Side-chain replacements in a minibinder against a TonB C-terminal domain-containing protein

The binder covers a face of the target built mainly from β-strands and bordered by loops and a helix, where aromatic and aliphatic side chains lie beside basic ones. The target is a TonB C-terminal domain-containing protein from an unclassified Flavobacterium, and the sequence used may be one domain of it. All structures and binding effects described here are computed, and none is measured.

Target: MKTKLIPFLLFITLSCANCLAQSKSCDTIYDSKEIKAHYKKGELELNKFVIKQLLPIIGQCKENSSISSLFMYLTIDSKGKIIDVRFTRAKLSETCKAELKKELLTMKGWQPAILNNQPVCSIYLLPIHCLKRQ

Starting binder, 80 residues: MLYHVLVLMLDKKGRPEEPPPDLEPPGEPNETFEDARKEMLETAENYQRKVKGLKVVRETDDAVYMDSGKYKYKVFIHPS

Backbone model:
């Protein structure tokens, strides 16, 4: 009979679940197929933010390129806050990346992903499609 | 409809990292899914040649998932 092990295992599993929920901001990142993270005001208003707030930064800090597309991974926590920004396929200076990240990190109006009726941390792919510096 | 091949690179804690520039796919979009899939598979093959210990753990029609122990990688097709 393993009575001590059974209560211990049940306690550990419950504690681990609670610890994971509380241990650190966004230690687990989910790909929810239910509700994905999104900008509350919709894609049109998100695009207006990109045009008005991000494209001027890109225009000021590129060194010599006709950037046609830029892709960013936004880490959006369970409260809808952007907590990190990472770049893929970006031929931008580190200074320019830092300015873009700074602007995005102050952004409000995001809703978190939902999985099993719980808000969860997730990654939102934000594309910016620039014409060749038009 | 255009198709971009992108990489999502995650550390051991699941946080995004920026892929090395020499492992990024070409910057041009593809006009067909089939061309994007060819680029996706070529990108995944380049990772396997250059990243020590990298193993493919899953492939779907539009993504290749790979693991080097230190990092997890998703090479995937993004329609736009």

The binder's first strand makes backbone hydrogen bonds to target Tyr73 and Arg89, and its fourth strand rests against target Tyr73 and Leu125. A long binder loop reaches target Arg86 through Arg89, as well as Lys97. Each design modifies the best design so far, initially the starting binder, and is compared with it.

The replacement p.Pro21His, in the long loop, underperforms in silico. Neither residue holds a steady contact with the target, but the backbone hydrogen bond from binder Val5 to target Arg89 disappears. The effect may be indirect, since proline restricts the shape of a loop.

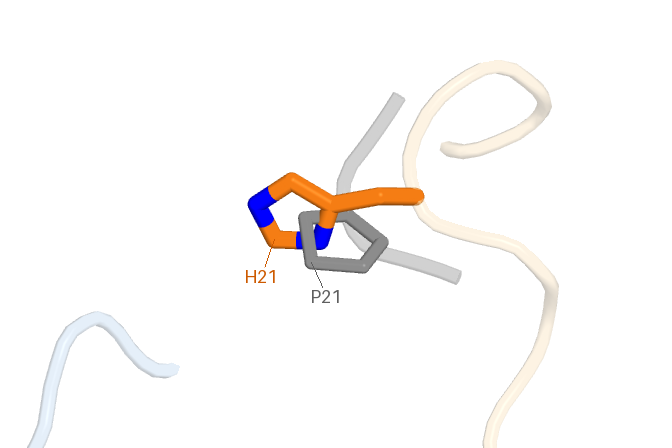
Close-up of p.Pro21His, with the old side chain gray and the new one orange; target residues, blue in these views, are too distant to be drawn here. Only one of the repeated predictions is pictured each time, with dashes for its possible hydrogen bonds; the text follows the consensus of the predictions, so the two can differ.

Further along the loop, p.Glu24Phe is predicted to be neutral. Glutamate hydrogen-bonds to target Thr88 and the Arg89 backbone, whereas phenylalanine only lies against Arg89. New contacts elsewhere, including a salt bridge from binder Glu39 to that arginine, may offset the loss. The replacement is not kept.

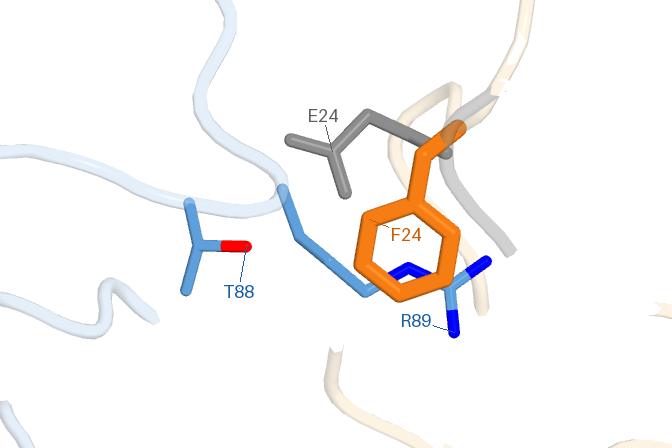
The replacement p.Glu24Phe beside target Thr88 and Arg89.

With p.Glu24Gln, the design scores about level with the starting binder and is also set aside. Glutamine only grazes target Thr88 and Arg89, so the charge and hydrogen bonds of Glu24 appear dispensable.

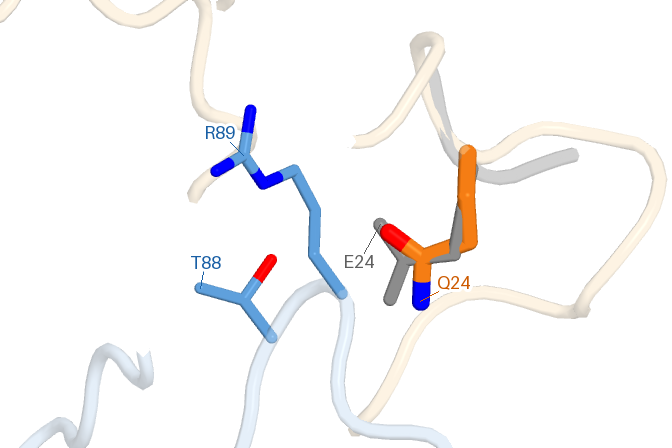
The replacement p.Glu24Gln with target Thr88 and Arg89.

In the first strand, p.His4Arg is disfavored by the calculation. Arginine contacts target Phe71 as histidine does, but binder Val5 loses its bond to target Arg89. Added positive charge may be poorly suited to a site near that arginine.

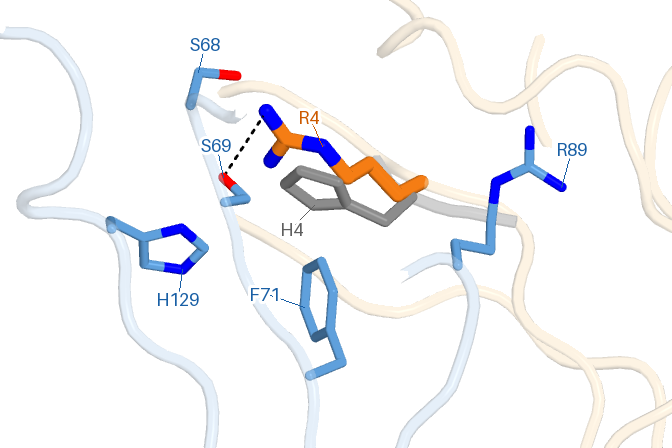
The replacement p.His4Arg near target Ser69, Phe71, Arg89 and His129.

The design combining p.Val7Ala in the first strand with p.Glu24Leu scores far below the starting binder. Ala7 keeps the backbone bond to target Tyr73 and adds one to Thr88, while Leu24 hardly reaches the target and the Val5 bond is lost. The tolerance already seen at position 24 casts suspicion on alanine, a weaker strand former than valine, but neither replacement is isolated.

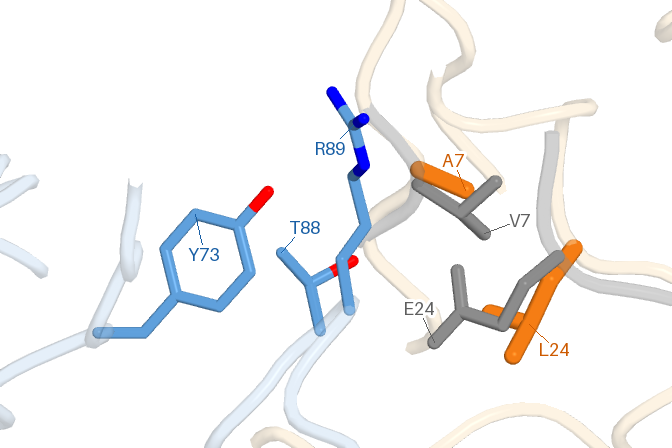
The replacements p.Val7Ala and p.Glu24Leu with target Tyr73, Thr88 and Arg89.

Together, the loop replacements p.Glu18Gly and p.Gly27Asn are predicted to be strongly deleterious. Glu18 lies against target Arg86 and Phe87, hydrogen-bonds to the Phe87 backbone and forms a salt bridge with Lys97. Glycine retains none of this, whereas Asn27 preserves the backbone bond to target Arg89. The contacts implicate position 18, although the pair cannot be separated here.

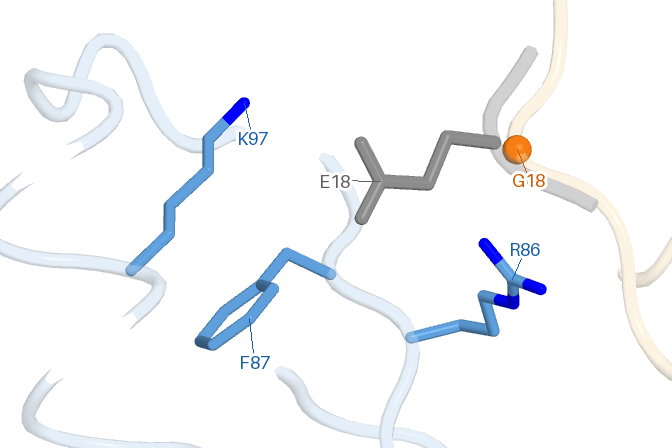
The replacement p.Glu18Gly opposite target Arg86, Phe87 and Lys97.

The pair p.Leu8Ile, in the first strand, and p.Lys13Arg, in the loop, underperforms in silico. Ile8 meets target Tyr73 and Ile123 as leucine does, and Arg13, like lysine, only brushes the target around Asp27. Apart from another loss of the Val5 bond, the contacts offer little explanation.

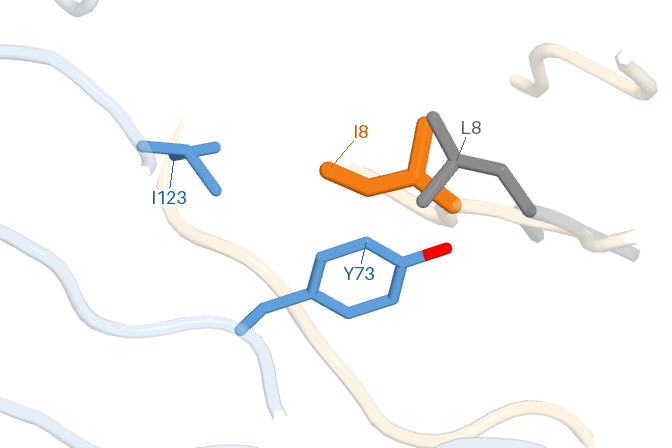
The replacement p.Leu8Ile against target Tyr73 and Ile123.

The calculation strongly disfavors p.Leu8Trp. Leucine fits against target Tyr73 and Ile123, but with tryptophan the binder cannot be placed reliably. The indole ring is plausibly too large for this site.

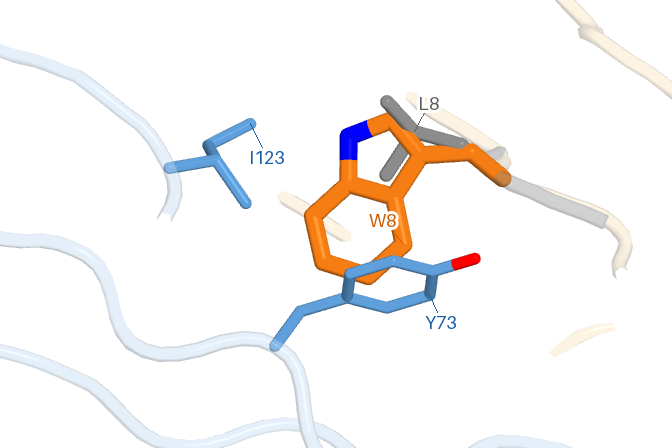
The p.Leu8Trp variant laid onto the earlier design's pose, with target Tyr73 and Ile123.

Introducing p.His4Tyr and p.His78Phe, in the first and fourth strands, leaves the computed outcome essentially unchanged. Tyr4 keeps the contact with target Phe71, hydrogen-bonds to Ser69 and reaches His129. Phe78 extends from target Leu125 to Phe71 and Pro127. The aromatic pair is accommodated, but its wider footprint brings no evident advantage and it is not retained.

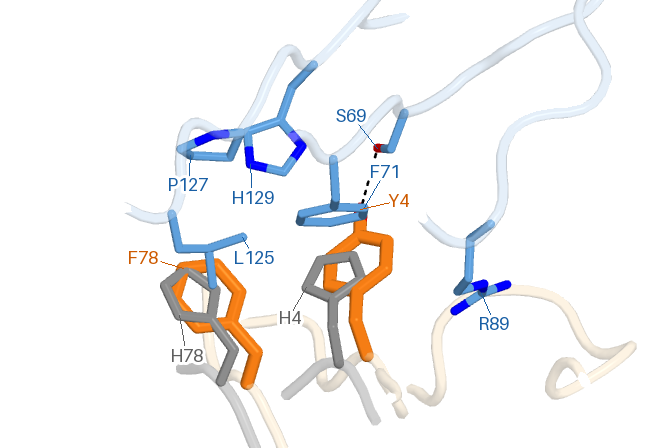
The replacements p.His4Tyr and p.His78Phe among target Ser69, Phe71, Leu125, Pro127 and His129.

The p.Leu8Tyr design scores far below the starting binder. As with tryptophan, no dependable binding arrangement emerges, which suggests that the site at target Tyr73 and Ile123 accepts large rings poorly.

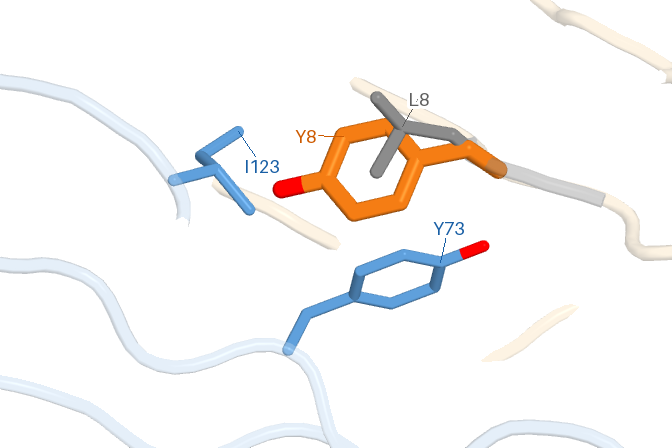
The p.Leu8Tyr variant superimposed on the earlier design's pose, beside target Tyr73 and Ile123.

Combining p.Glu18Gln with p.Glu24Phe is predicted to be strongly deleterious. Gln18 loses the salt bridge to target Lys97 and the bond to the Phe87 backbone, and Phe24 only skims Arg89. Because p.Glu24Phe alone is neutral, position 18 is the likely cause. Glutamine is close to glutamate in size, so the negative charge appears to matter.

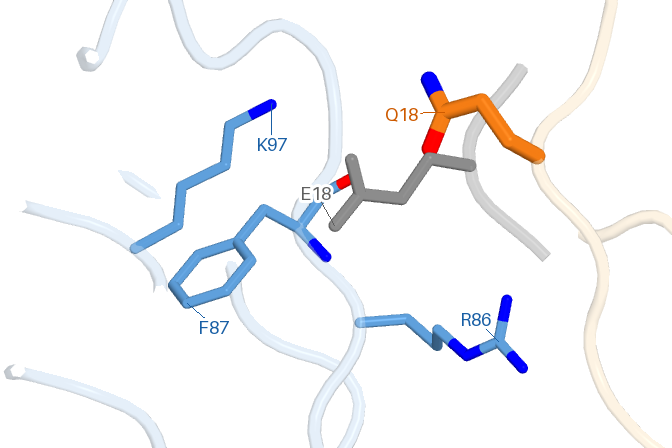
The replacement p.Glu18Gln facing target Arg86, Phe87 and Lys97.

The design carrying p.Val7Ile and p.Lys13Ile outperforms the starting binder in silico and becomes the best design so far. Ile7 adds a backbone bond to target Thr88 alongside that to Tyr73, and Ile13 pairs its backbone with that of target Ile29. Both bonds also occur in designs that do not improve, so they neither explain the gain nor show which replacement supplies it.

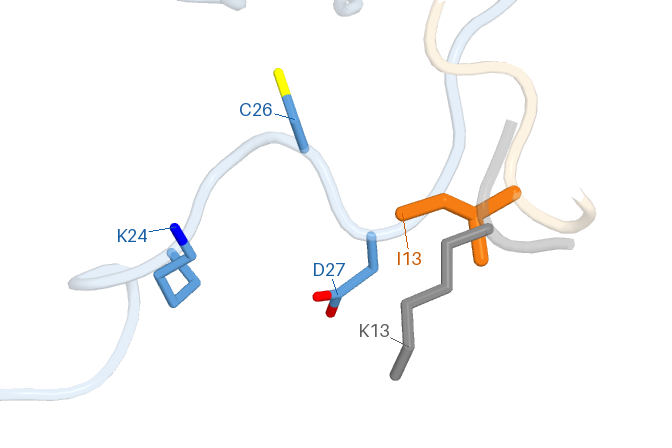
The replacement p.Lys13Ile near target Lys24, Cys26 and Asp27.

On this background, p.Ile7Leu is disfavored by the calculation. Leucine keeps the backbone bond to target Tyr73 but loses that to Thr88. Isoleucine and valine branch at the β-carbon and favor an extended backbone, which may suit this strand better than leucine or alanine does.

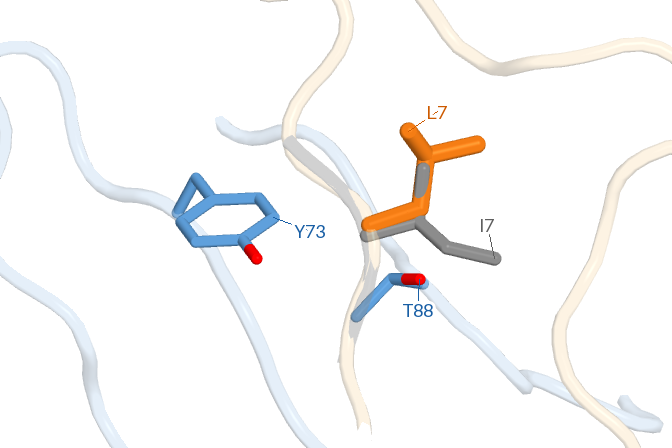
The replacement p.Ile7Leu with target Tyr73 and Thr88.

The reversion p.Ile13Lys is predicted to be beneficial, and this design becomes the best so far. Lysine retains the backbone bond to target Ile29 and settles against Asp27, whose negative charge may suit it. Binder Leu6 shifts from target Arg89 to Thr88, while binder Ile7 now contacts Arg89 and binder Pro25 bonds to it through its backbone. Only Ile7 now differs from the start, so the advance over the starting binder belongs to p.Val7Ile.

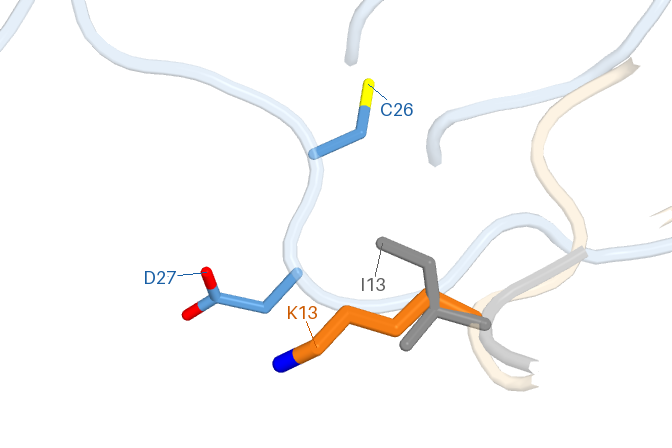
The replacement p.Ile13Lys beside target Cys26 and Asp27.

In the loop, p.Gly27Pro scores below the best design so far. Glycine scarcely meets target Arg89, whereas proline makes a backbone bond to it. However, binder Ile7 and Pro25 lose their contacts with that arginine, and binder Leu6 leaves target Thr88. Glycine may permit a loop shape that supports those interactions.

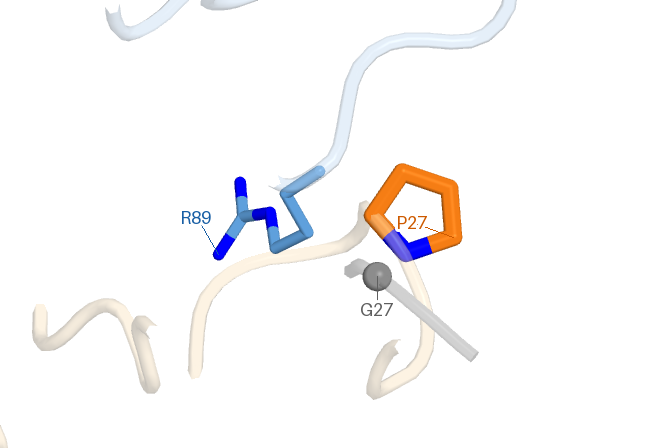
The replacement p.Gly27Pro next to target Arg89.

The p.Leu8Glu design underperforms by a wide margin in silico. Glutamate still lies against target Tyr73, so lost contact does not explain the result. A likely cost is placing a carboxylate where a nonpolar side chain covers an aromatic ring.

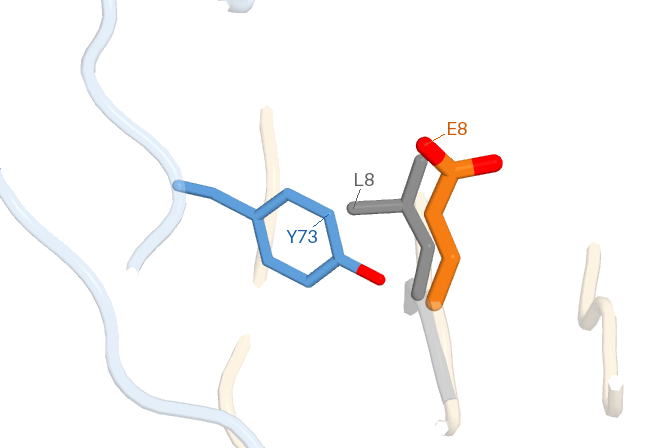
The replacement p.Leu8Glu against target Tyr73.

On its own, p.Gly27Asn is predicted to be deleterious. Asparagine hydrogen-bonds to target Arg89, but the same contacts of binder Leu6, Ile7 and Pro25 vanish as with proline. This similar response to dissimilar residues supports a conformational role for glycine.

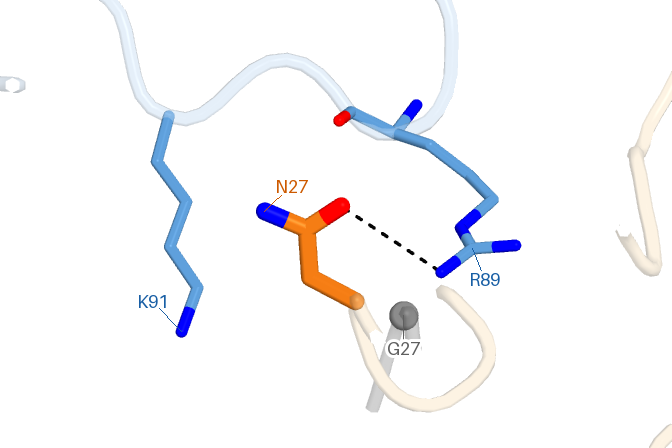
The replacement p.Gly27Asn near target Arg89 and Lys91.

The calculation disfavors p.Pro21His combined with p.Gly27Pro. His21 makes only glancing contact with target Ala90, and Pro27 is accompanied by the same rearrangement around target Arg89 as before. Each replacement is also unfavorable when tested alone, and neither is kept.

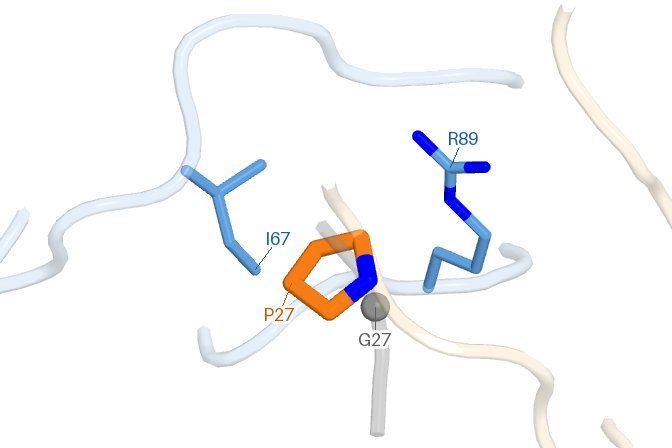
The replacement p.Gly27Pro with target Ile67 and Arg89.

The best design overall carries only p.Val7Ile. It scores far above the starting binder, and its interface is predicted with confidence.

Final binder: MLYHVLILMLDKKGRPEEPPPDLEPPGEPNETFEDARKEMLETAENYQRKVKGLKVVRETDDAVYMDSGKYKYKVFIHPS

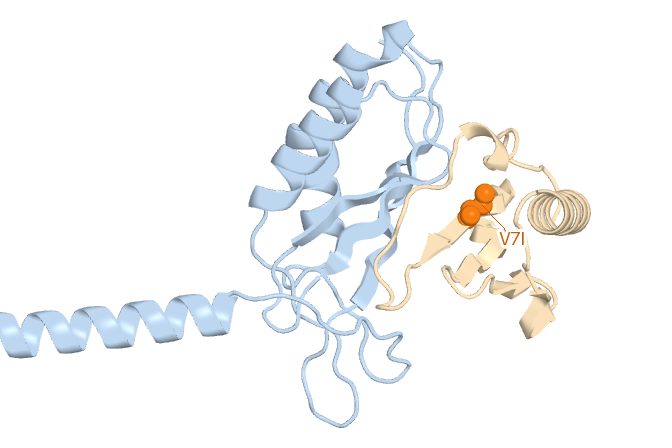
The whole final complex, with the target pale blue, the binder pale orange and the side chain that differs from the start as orange spheres.

The predictions favor a binder whose first strand makes backbone bonds to target Tyr73, Thr88 and Arg89, with β-branched isoleucine at position 7 in preference to valine or leucine. Position 8 is best served by leucine against target Tyr73, and large rings or a carboxylate there are strongly disfavored. Position 18 appears to need glutamate to engage target Lys97 and the Phe87 backbone, and lysine is preferred to isoleucine at position 13, beside target Asp27. Binder His4, Leu6, Phe76 and His78 cover the hydrophobic patch around target Phe71 and Leu125, where Tyr4 with Phe78 is tolerated but Arg4 is disfavored. In the loop, position 24 accepts phenylalanine or glutamine, while the predictions favor keeping Pro21 and Gly27, probably for the shape they give the backbone.